# Substitutions in a minibinder against bacterial transcription elongation factor GreA

Target sequence: MFDFEPDRIYLTESGYRQLEAELKRLQTVERARIAEEFRVYKEHGEFSSEDTELESLKSELAFVEARILELRNVLQNAIIVREADIPTDRVGIGSVVTIEEVDTGARKQFRIVGAMEADPEQQKLSYQAPVARALLGHREGEEVEVTLPKGTVHYRIVKIEK

Starting binder sequence: MTEETLEEILIVVRAYIEENGYSDDRLEEVAERVAAQFEAKGYDGSRGESPFLIIAPDEVERFIERALQ

Folding the sequences together gives this model.
């Protein structure tokens, strides 16, 4: 998808399933684990409210609950980019793109994905990243530029795949 | 963290501070806090490319705002 609404949340199908599994794990495994830790703490005697172990547990619970709320919002509001909707003639969300830096000839390849499924180690790049924003909607052979703090870098689109 | 990435962070933080009317005397403190957030997320420049290619601008702003608190 290259004709997207900039204020909407997008996910690939696999990204949606990944986040859904994470939400389920947090709601079941992590929440239950923390609740049991609170119960064990209370059963071994009541200590000062300034106990660092208790404050650590409270912080961990708050973190898990905040993450749950975030994931629920994303999963409820995300537009899912299905494989059939990934364009092949232009760069879109879900595209696998090979680019070449014009000045150096260096090549890199990545899949453009939703922000919450991005993972540079798996070559999954957020559609919100500056290089992805520059590439979206462009065709093979086109050049784009990306402004970095120290200057502009130029890339040429070598290949677009699904 | 690479020196190039630290320099880029300084450039971005300085621009943000000036644009939003904060004092320049906090520049180094804020930049160090932003660098720590970058390092915690693996954005250290060790892969031979600028992290600013892949970090969304609004995420960079959130790192800076957090560092200003």
């Amino acid at each position: 998808m290259f004709d997207f609404e900039p204020d909407r949340i997008y996910l690939t199908e696999s990204g949606y399933r990944q986040l859904e599994a994470e939400l389920k794990r947090l709601q079941t495994v992590e929440r239950a684990r923390i609740a049991e830790e609170f119960r064990v703490y209370k059963e071994h005697g009541e200590f000062s409210s300034e106990d660092t172990e208790l404050e650590s547990l409270k912080s961990e619970l708050a973190f898990v609950e905040a993450r749950i709320l975030e994931l629920r919002n994303v999963l409820q509001n995300a537009i899912i980019v299905r494989e059939a909707d990934i364009p092949t003639d232009r760069v879109g969300i879900g595209s696998v793109v090979t680019i070449e830096e014009v000045d150096t000839g260096a090549r890199k390849q990545f899949r453009i994905v939703g922000a919450m499924e991005a993972d540079p180690e798996q070559q999954k790049l957020s559609y919100q990243a500056p290089v992805a924003r520059a590439l979206l909607g462009h065709r093979e052979g086109e050049e784009v530029e990306v402004t970095l703090p120290k200057g502009t870098v130029h890339y040429r689109i070598v290949k677009i795949e699904k | 963290m690479t020196e190039e990435t630290l320099e880029e962070i300084l450039i971005v933080v300085r621009a943000y501070i000036e644009e939003n009317g904060y004092s320049d005397d906090r520049l180094e403190e804020v930049a160090e806090r932003v660098a720590a957030q970058f390092e915690a997320k693996g954005y250290d420049g060790s892969r031979g490319e600028s992290p600013f290619l892949i970090i969304a601008p609004d995420e960079v702003e959130r790192f800076i705002e957090r560092a200003l608190q």

All structures and binding outcomes described here were computational predictions, and none was measured.

## The first helix and the long loop

The first step changed the binder's Val12 to Tyr, in helix 1, and Ala56 to Pro, in the long loop before helix 3. The predicted effect was positive, and both were carried forward. Tyr12 lay against target Pro149 and Pro56 against target Gln128, as their predecessors had, so the contacts did not explain the gain. Proline restricts the backbone and may have steadied the loop, but this step could not divide the credit.

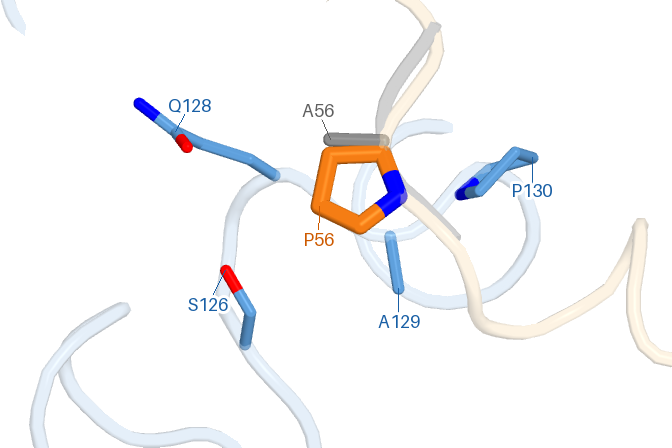
Ala56 to Pro near target Ser126, Gln128, Ala129 and Pro130, with the old side chain gray, the new one orange and target residues blue. Dashes in these pictures mark polar contacts in a single prediction; the text goes by what most predictions agree on, which may be fewer bonds.

Next came Glu8 to Met in helix 1, with Glu49 to Ala and Leu53 to Gly in the loop. Predicted binding was greatly reduced against the best design so far, and the variant could not be placed reliably on the target. Glu8 had rested on target Pro149 and Lys150, Glu49 had formed a salt bridge with target Lys108, and Leu53 had covered target Val146, Leu148 and Tyr155. Removing charge and hydrophobic packing together probably left too little to anchor the binder.

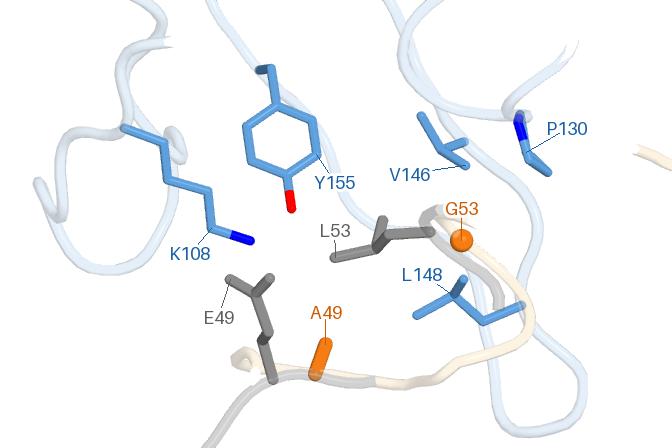
Leu53 to Gly and Glu49 to Ala, overlaid on the earlier pose near target Lys108, Val146, Leu148 and Tyr155.

Changing Glu8 to Val, Pro56 to Thr and Pro57 to Glu gave a large predicted loss, with no dependable binding orientation. The prolines, where the loop entered helix 3, had contacted target Gln128 and Pro130. Replacing them may have loosened that junction, although the substitution in helix 1 could also have been responsible.

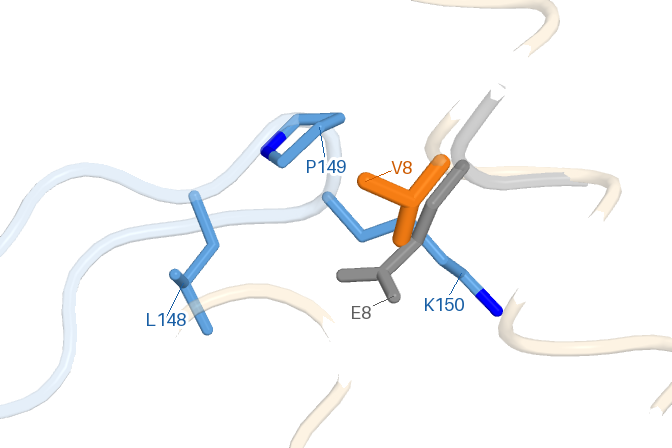
Glu8 to Val, superimposed on the earlier pose beside target Leu148, Pro149 and Lys150.

The fourth step combined Glu8 to Arg, Phe52 to Tyr and Leu53 to Gln. Its predicted effect was strongly negative, and the binder's position became uncertain. Arginine reversed a charge beside target Lys150, tyrosine added a hydroxyl to the loop's ring against target Pro149, and glutamine made a hydrophobic contact polar. Any of these could have contributed.

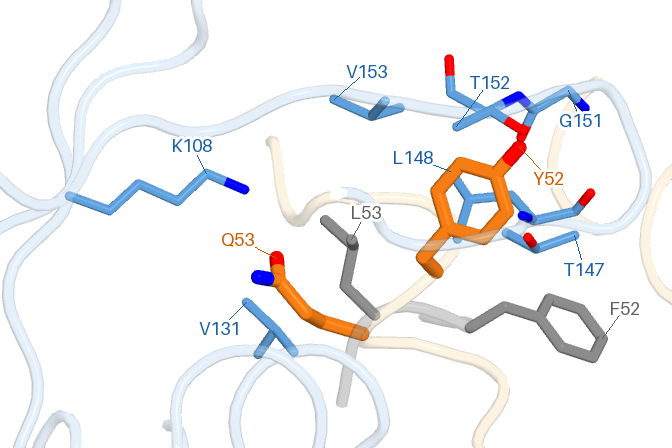
Leu53 to Gln and Phe52 to Tyr, laid onto the earlier pose with target residues including Lys108, Val131, Leu148 and Val153.

Arg47 to His, Glu49 to Asp and Leu53 to Trp, all in the loop, also greatly reduced predicted binding. No convincing complex emerged. Arg47 had only grazed target Pro120 and Glu121, whereas Leu53 had made a main-chain hydrogen bond with target Val131. A bulky indole may have interfered with that close approach, while aspartate shortened the reach toward target Lys108.

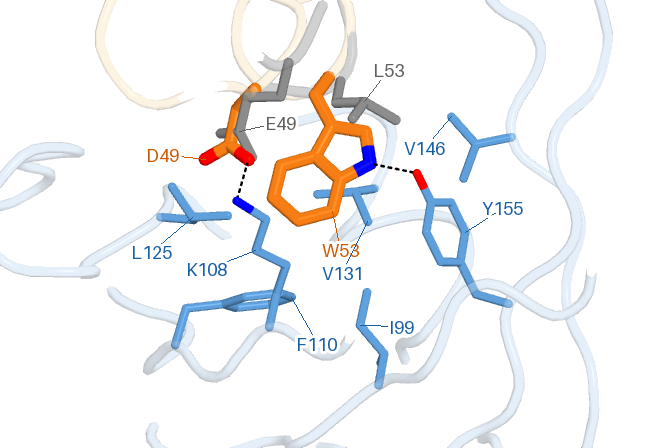
Leu53 to Trp and Glu49 to Asp among target residues including Lys108, Phe110, Leu125, Val131 and Tyr155.

## The end of helix 2

The sixth step was a single substitution, Lys41 to Tyr, at the end of the binder's second helix. Predicted binding improved, making this the best design so far. The lysine had had no stable partner, but the tyrosine settled against target Pro120, and neighbouring binder Gly42 gained a main-chain hydrogen bond with target Glu121. Aromatic rings pack well against proline, which probably helped extend the interface here.

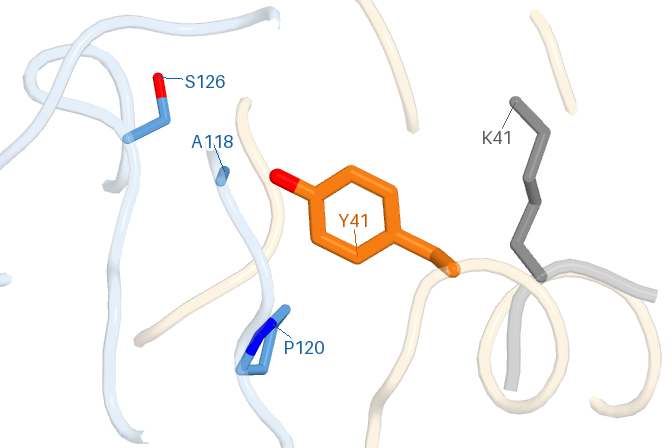
Lys41 to Tyr beside target Ala118, Pro120 and Ser126.

## Position 8 and the middle of the loop

With Tyr41 retained, Glu8 to Trp was paired with Ile55 to Gln. The result was a large predicted loss and an unresolved binding mode. Tryptophan put a big neutral ring where an acid had met target Pro149 and Lys150, a plausible mismatch. Ile55 had only brushed target Pro130, but its replacement could not be ruled out as the cause.

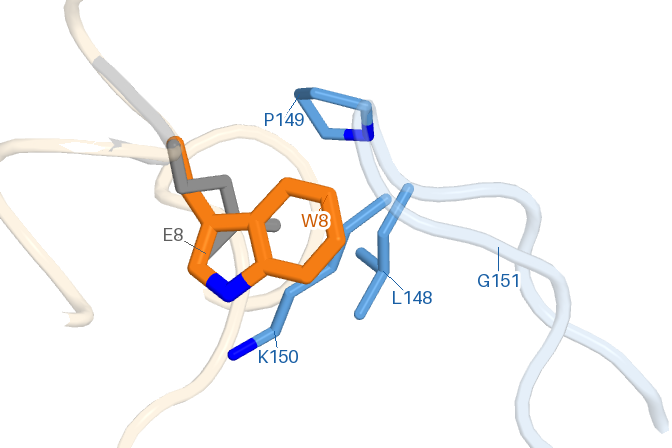
Glu8 to Trp, overlaid on the earlier pose near target Leu148, Pro149, Lys150 and Gly151.

For Glu8 to Ala with Ser50 to Asp, the predicted effect was again strongly negative. Little changed locally: Ala8 still met target Pro149 and Lys150, and loop residue 50 still skimmed target Leu148. Farther away, binder Arg47 gained contact with target Glu121, while Tyr41 and Gly42 lost their hold on target Pro120 and Glu121. That rearrangement may have been costly, though its origin was unclear.

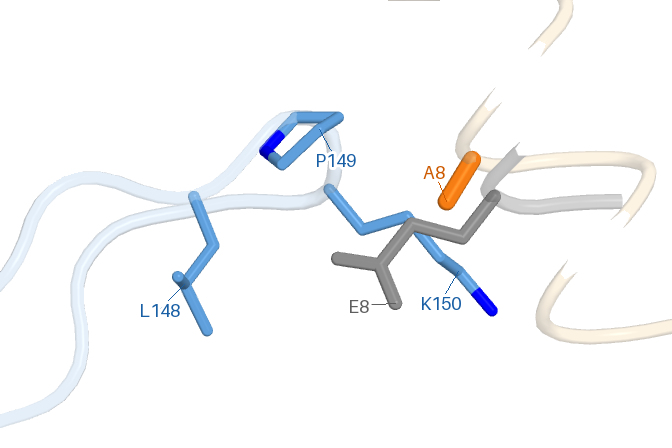
Glu8 to Ala beside target Leu148, Pro149 and Lys150.

Ile55 to Arg, made alone, sharply reduced predicted binding and left no trustworthy placement. The isoleucine's marginal contact with target Pro130 did not explain so large an effect. Since the glutamine variant had also fared badly, a hydrophobic side chain here may have supported the shape of the binder's own loop.

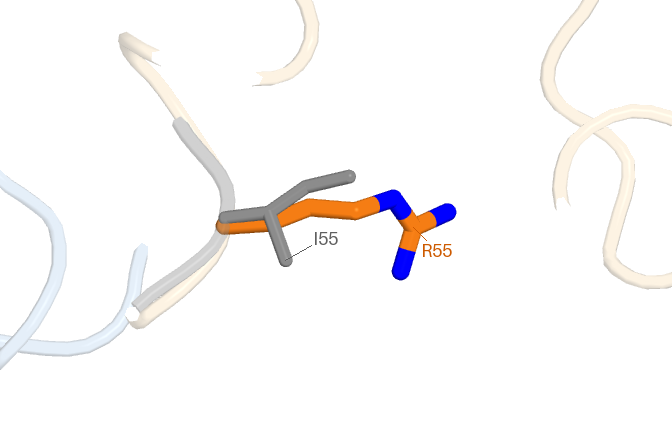
Ile55 to Arg, with no target residue near enough to be drawn.

At the adjacent loop position, Ile54 to Trp produced a large predicted loss. Isoleucine had fitted against target Pro120 and Leu125; tryptophan kept Leu125 but exchanged Pro120 for target Phe110 and Val131. Binder Tyr43 took over from Tyr41 on target Pro120, and the Gly42 hydrogen bond disappeared. The larger ring seemed to reach new hydrophobic partners at the expense of the surrounding fit.

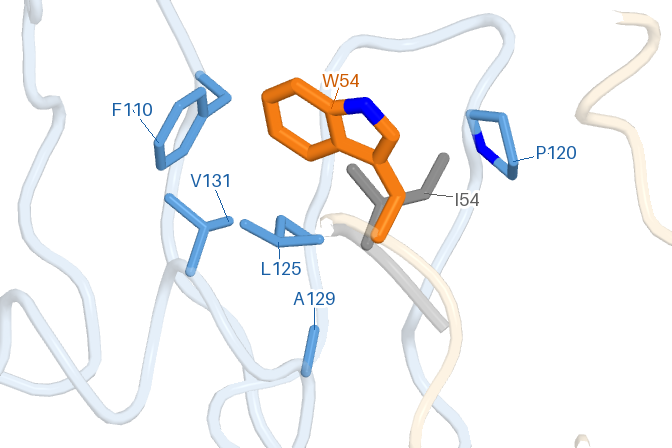
Ile54 to Trp among target Phe110, Pro120, Leu125, Ala129 and Val131.

## The two ends of the loop

Arg47 to Thr with Pro57 to Ala left predicted binding essentially unchanged, and neither was kept. Residue 47 lost a faint contact with target Gln123, residue 57 came away from target Pro130, and binder Gly42 no longer bonded to target Glu121. None of these interactions appeared essential in this background.

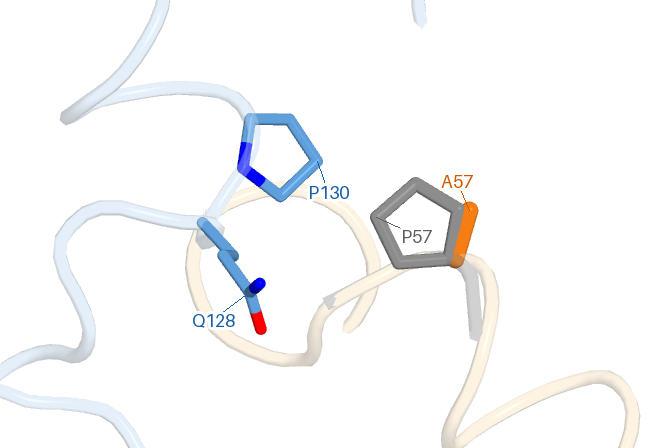
Pro57 to Ala near target Gln128 and Pro130.

The predicted effect of Pro57 to Tyr alone was also about neutral, so proline stayed. Tyrosine preserved the contact with target Pro130, although the Gly42 hydrogen bond was again absent. The start of helix 3 thus looked tolerant, and the earlier gain from Tyr41 probably owed more to its ring than to the neighbouring backbone bond.

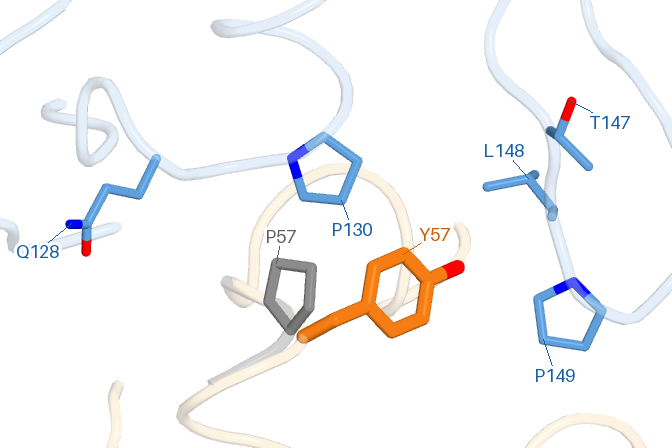
Pro57 to Tyr with target Gln128, Pro130, Thr147, Leu148 and Pro149.

The next step brought together Tyr41 to Ile, Gly42 to Tyr and Glu49 to Leu, for a large predicted loss. Ile41 made no lasting contact, and Tyr42 only grazed target Pro120, without the hydrogen bond glycine had made. Leu49 traded the salt bridge with target Lys108 for packing against target Leu125, and binder Pro57 left target Pro130. A tyrosine one position along apparently could not stand in for Tyr41, though losing glycine's flexibility or the charge may also have mattered.

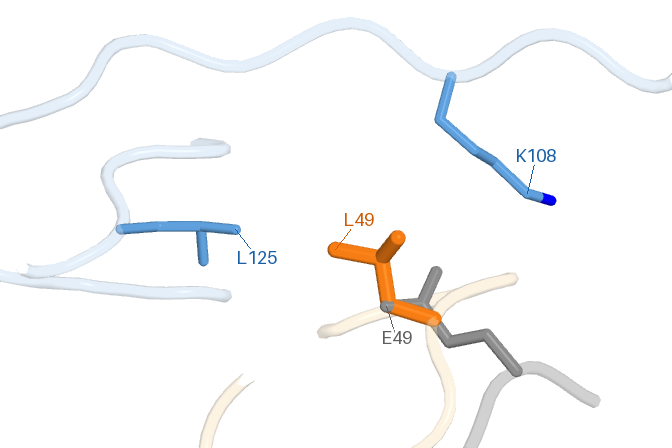
Glu49 to Leu near target Lys108 and Leu125.

Returning Pro56 to Ala had a strongly negative predicted effect. Alanine only lightly touched target Gln128 and Pro130, and the binder's Tyr41 and Gly42 contacts were lost at the far end of the loop. This isolated half of the first step and showed that Pro56 mattered, at least with Tyr41 present. The distant losses suggested that its rigidity helped position the whole loop.

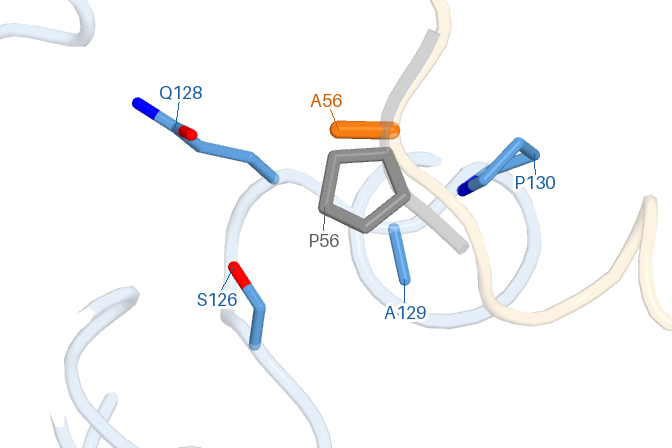
Pro56 to Ala beside target Ser126, Gln128, Ala129 and Pro130.

## Around target Lys108 and Lys150

Glu4 to Asp in helix 1 was then combined with Asp44 to Thr and Leu53 to Glu in the loop. This gave a predicted gain, and all three entered the best design so far. Where Glu4 had scarcely reached target Lys150, Asp4 made a hydrogen bond to it involving the backbone. Residue 44, previously without a steady partner, now met target Glu121, and binder Arg47 settled against target Gln123.

Glu53 gave up leucine's packing on target Val131, Val146 and Leu148, but kept the main-chain bond to Val131 and the packing on target Tyr155. It added a hydrogen bond to that tyrosine and a salt bridge with target Lys108. A carboxylate could apparently use the polar rim of this hydrophobic patch, although no substitution was tested alone to assign the gain.

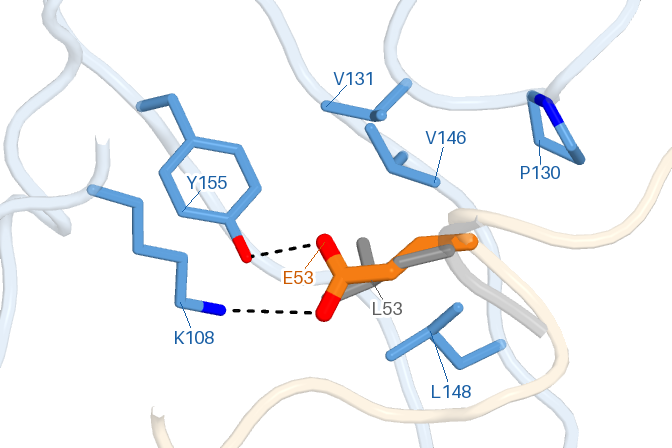
Leu53 to Glu among target Lys108, Pro130, Val131, Val146, Leu148 and Tyr155.

On that background, Glu8 to Met, Ile11 to Leu and Arg47 to Tyr greatly reduced predicted binding, and the complex was no longer well defined. Glu8 and Ile11 had both lain against target Pro149, and Arg47 against target Gln123. Altering the charge and shape of that face of helix 1 may have spoiled its fit, but the loop substitution remained a possible cause.

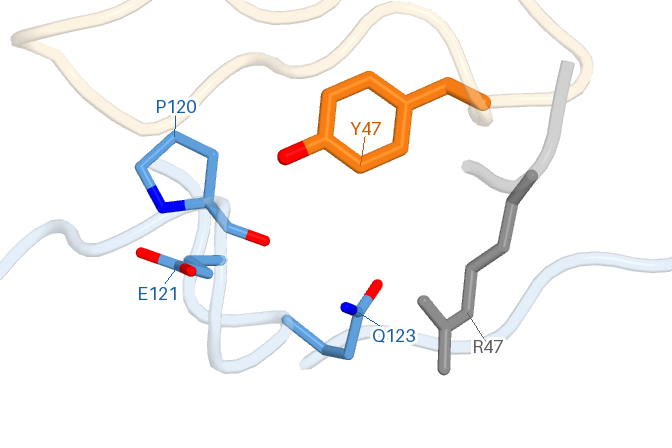
Arg47 to Tyr, superimposed on the earlier pose near target Pro120, Glu121 and Gln123.

Glu8 to His together with Glu53 to Arg brought a large predicted loss, with no reliable arrangement of the two chains. Both substitutions removed acids that had sat beside target lysines. Arginine could not reproduce the salt bridge with target Lys108 and may have been repelled by it.

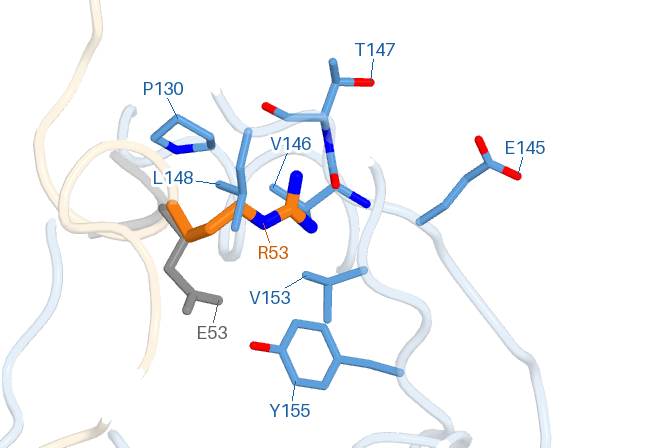
Glu53 to Arg, laid onto the earlier pose with target residues including Glu145, Val146, Leu148 and Tyr155.

The predicted effect of Asp4 to Ala, Ile54 to Arg and Pro56 to Thr was strongly negative, and the binder could not be positioned with confidence. Asp4 had bonded to target Lys150, Ile54 had faced the nonpolar target Pro120 and Leu125, and Pro56 had met target Gln128. Single substitutions had already shown positions 54 and 56 to be sensitive, so a misplaced charge and a looser backbone were both plausible explanations.

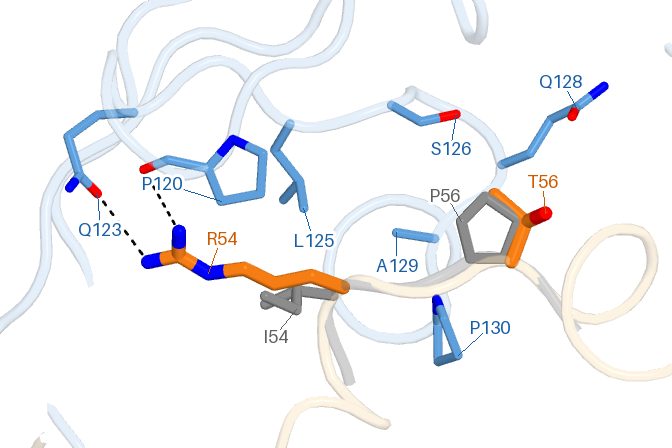
Ile54 to Arg and Pro56 to Thr near target residues including Pro120, Leu125, Gln128 and Pro130.

Glu49 to Asp with Phe52 to Trp reduced predicted binding, though less severely, and the pair was not kept. Asp49 formed a salt bridge with target Lys108, which Glu49 by then only brushed, and Trp52 stayed on target Pro149. Binder Glu8 gained a salt bridge with target Lys150, while Glu53 and Pro56 reached target Leu148 and Ala129. However, binder Glu8, Thr44 and Ser50 lost their packing on target Pro149, Glu121 and Leu148, respectively. The added salt bridges apparently did not compensate for the altered fit.

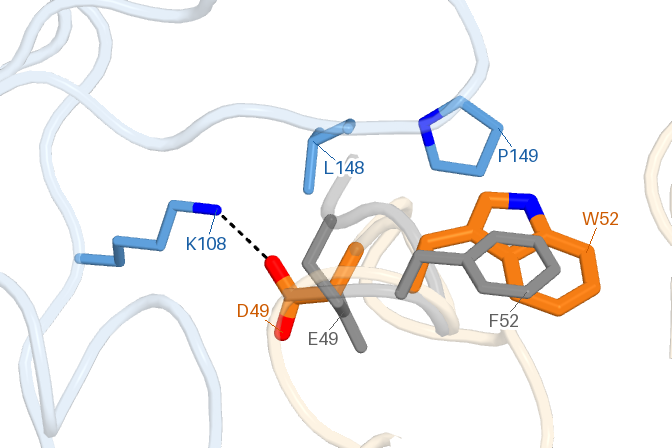
Phe52 to Trp and Glu49 to Asp beside target Lys108, Leu148 and Pro149.

## The whole interface

The best design overall came from the fifteenth step and showed a large predicted gain over the start. It carried Glu4 to Asp, Val12 to Tyr, Lys41 to Tyr, Asp44 to Thr, Leu53 to Glu and Ala56 to Pro, and its interface was modelled with confidence.

Final binder sequence: MTEDTLEEILIYVRAYIEENGYSDDRLEEVAERVAAQFEAYGYTGSRGESPFEIIPPDEVERFIERALQ

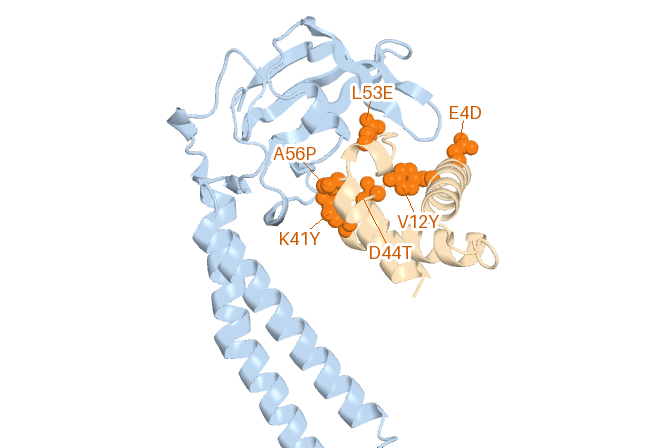
The whole final complex, with the target pale blue, the binder pale orange and side chains that differ from the start as orange spheres.

The predictions favored a binder that covered the target's prolines with rings and hydrophobic side chains: Ile11, Tyr12 and Phe52 around target Pro149, and Tyr41 and Ile54 on target Pro120. The clearest evidence, from single substitutions, supported an aromatic residue at binder position 41, a compact hydrophobic one at 54, isoleucine over arginine at 55, and proline at 56. Position 57 was more forgiving.

Near the target's lysines, the favored design carried acids. Binder Glu53 engaged target Lys108 and Tyr155 while its backbone paired with target Val131, and binder Asp4 and Glu8 sat by target Lys150. Every variant lacking Glu8 suffered a large predicted loss, although each also carried other substitutions. The predictions argued against tryptophan or arginine at 54 and, less directly, at 53, against loosening the loop at 56, and against adding contacts at the cost of the packing already in place.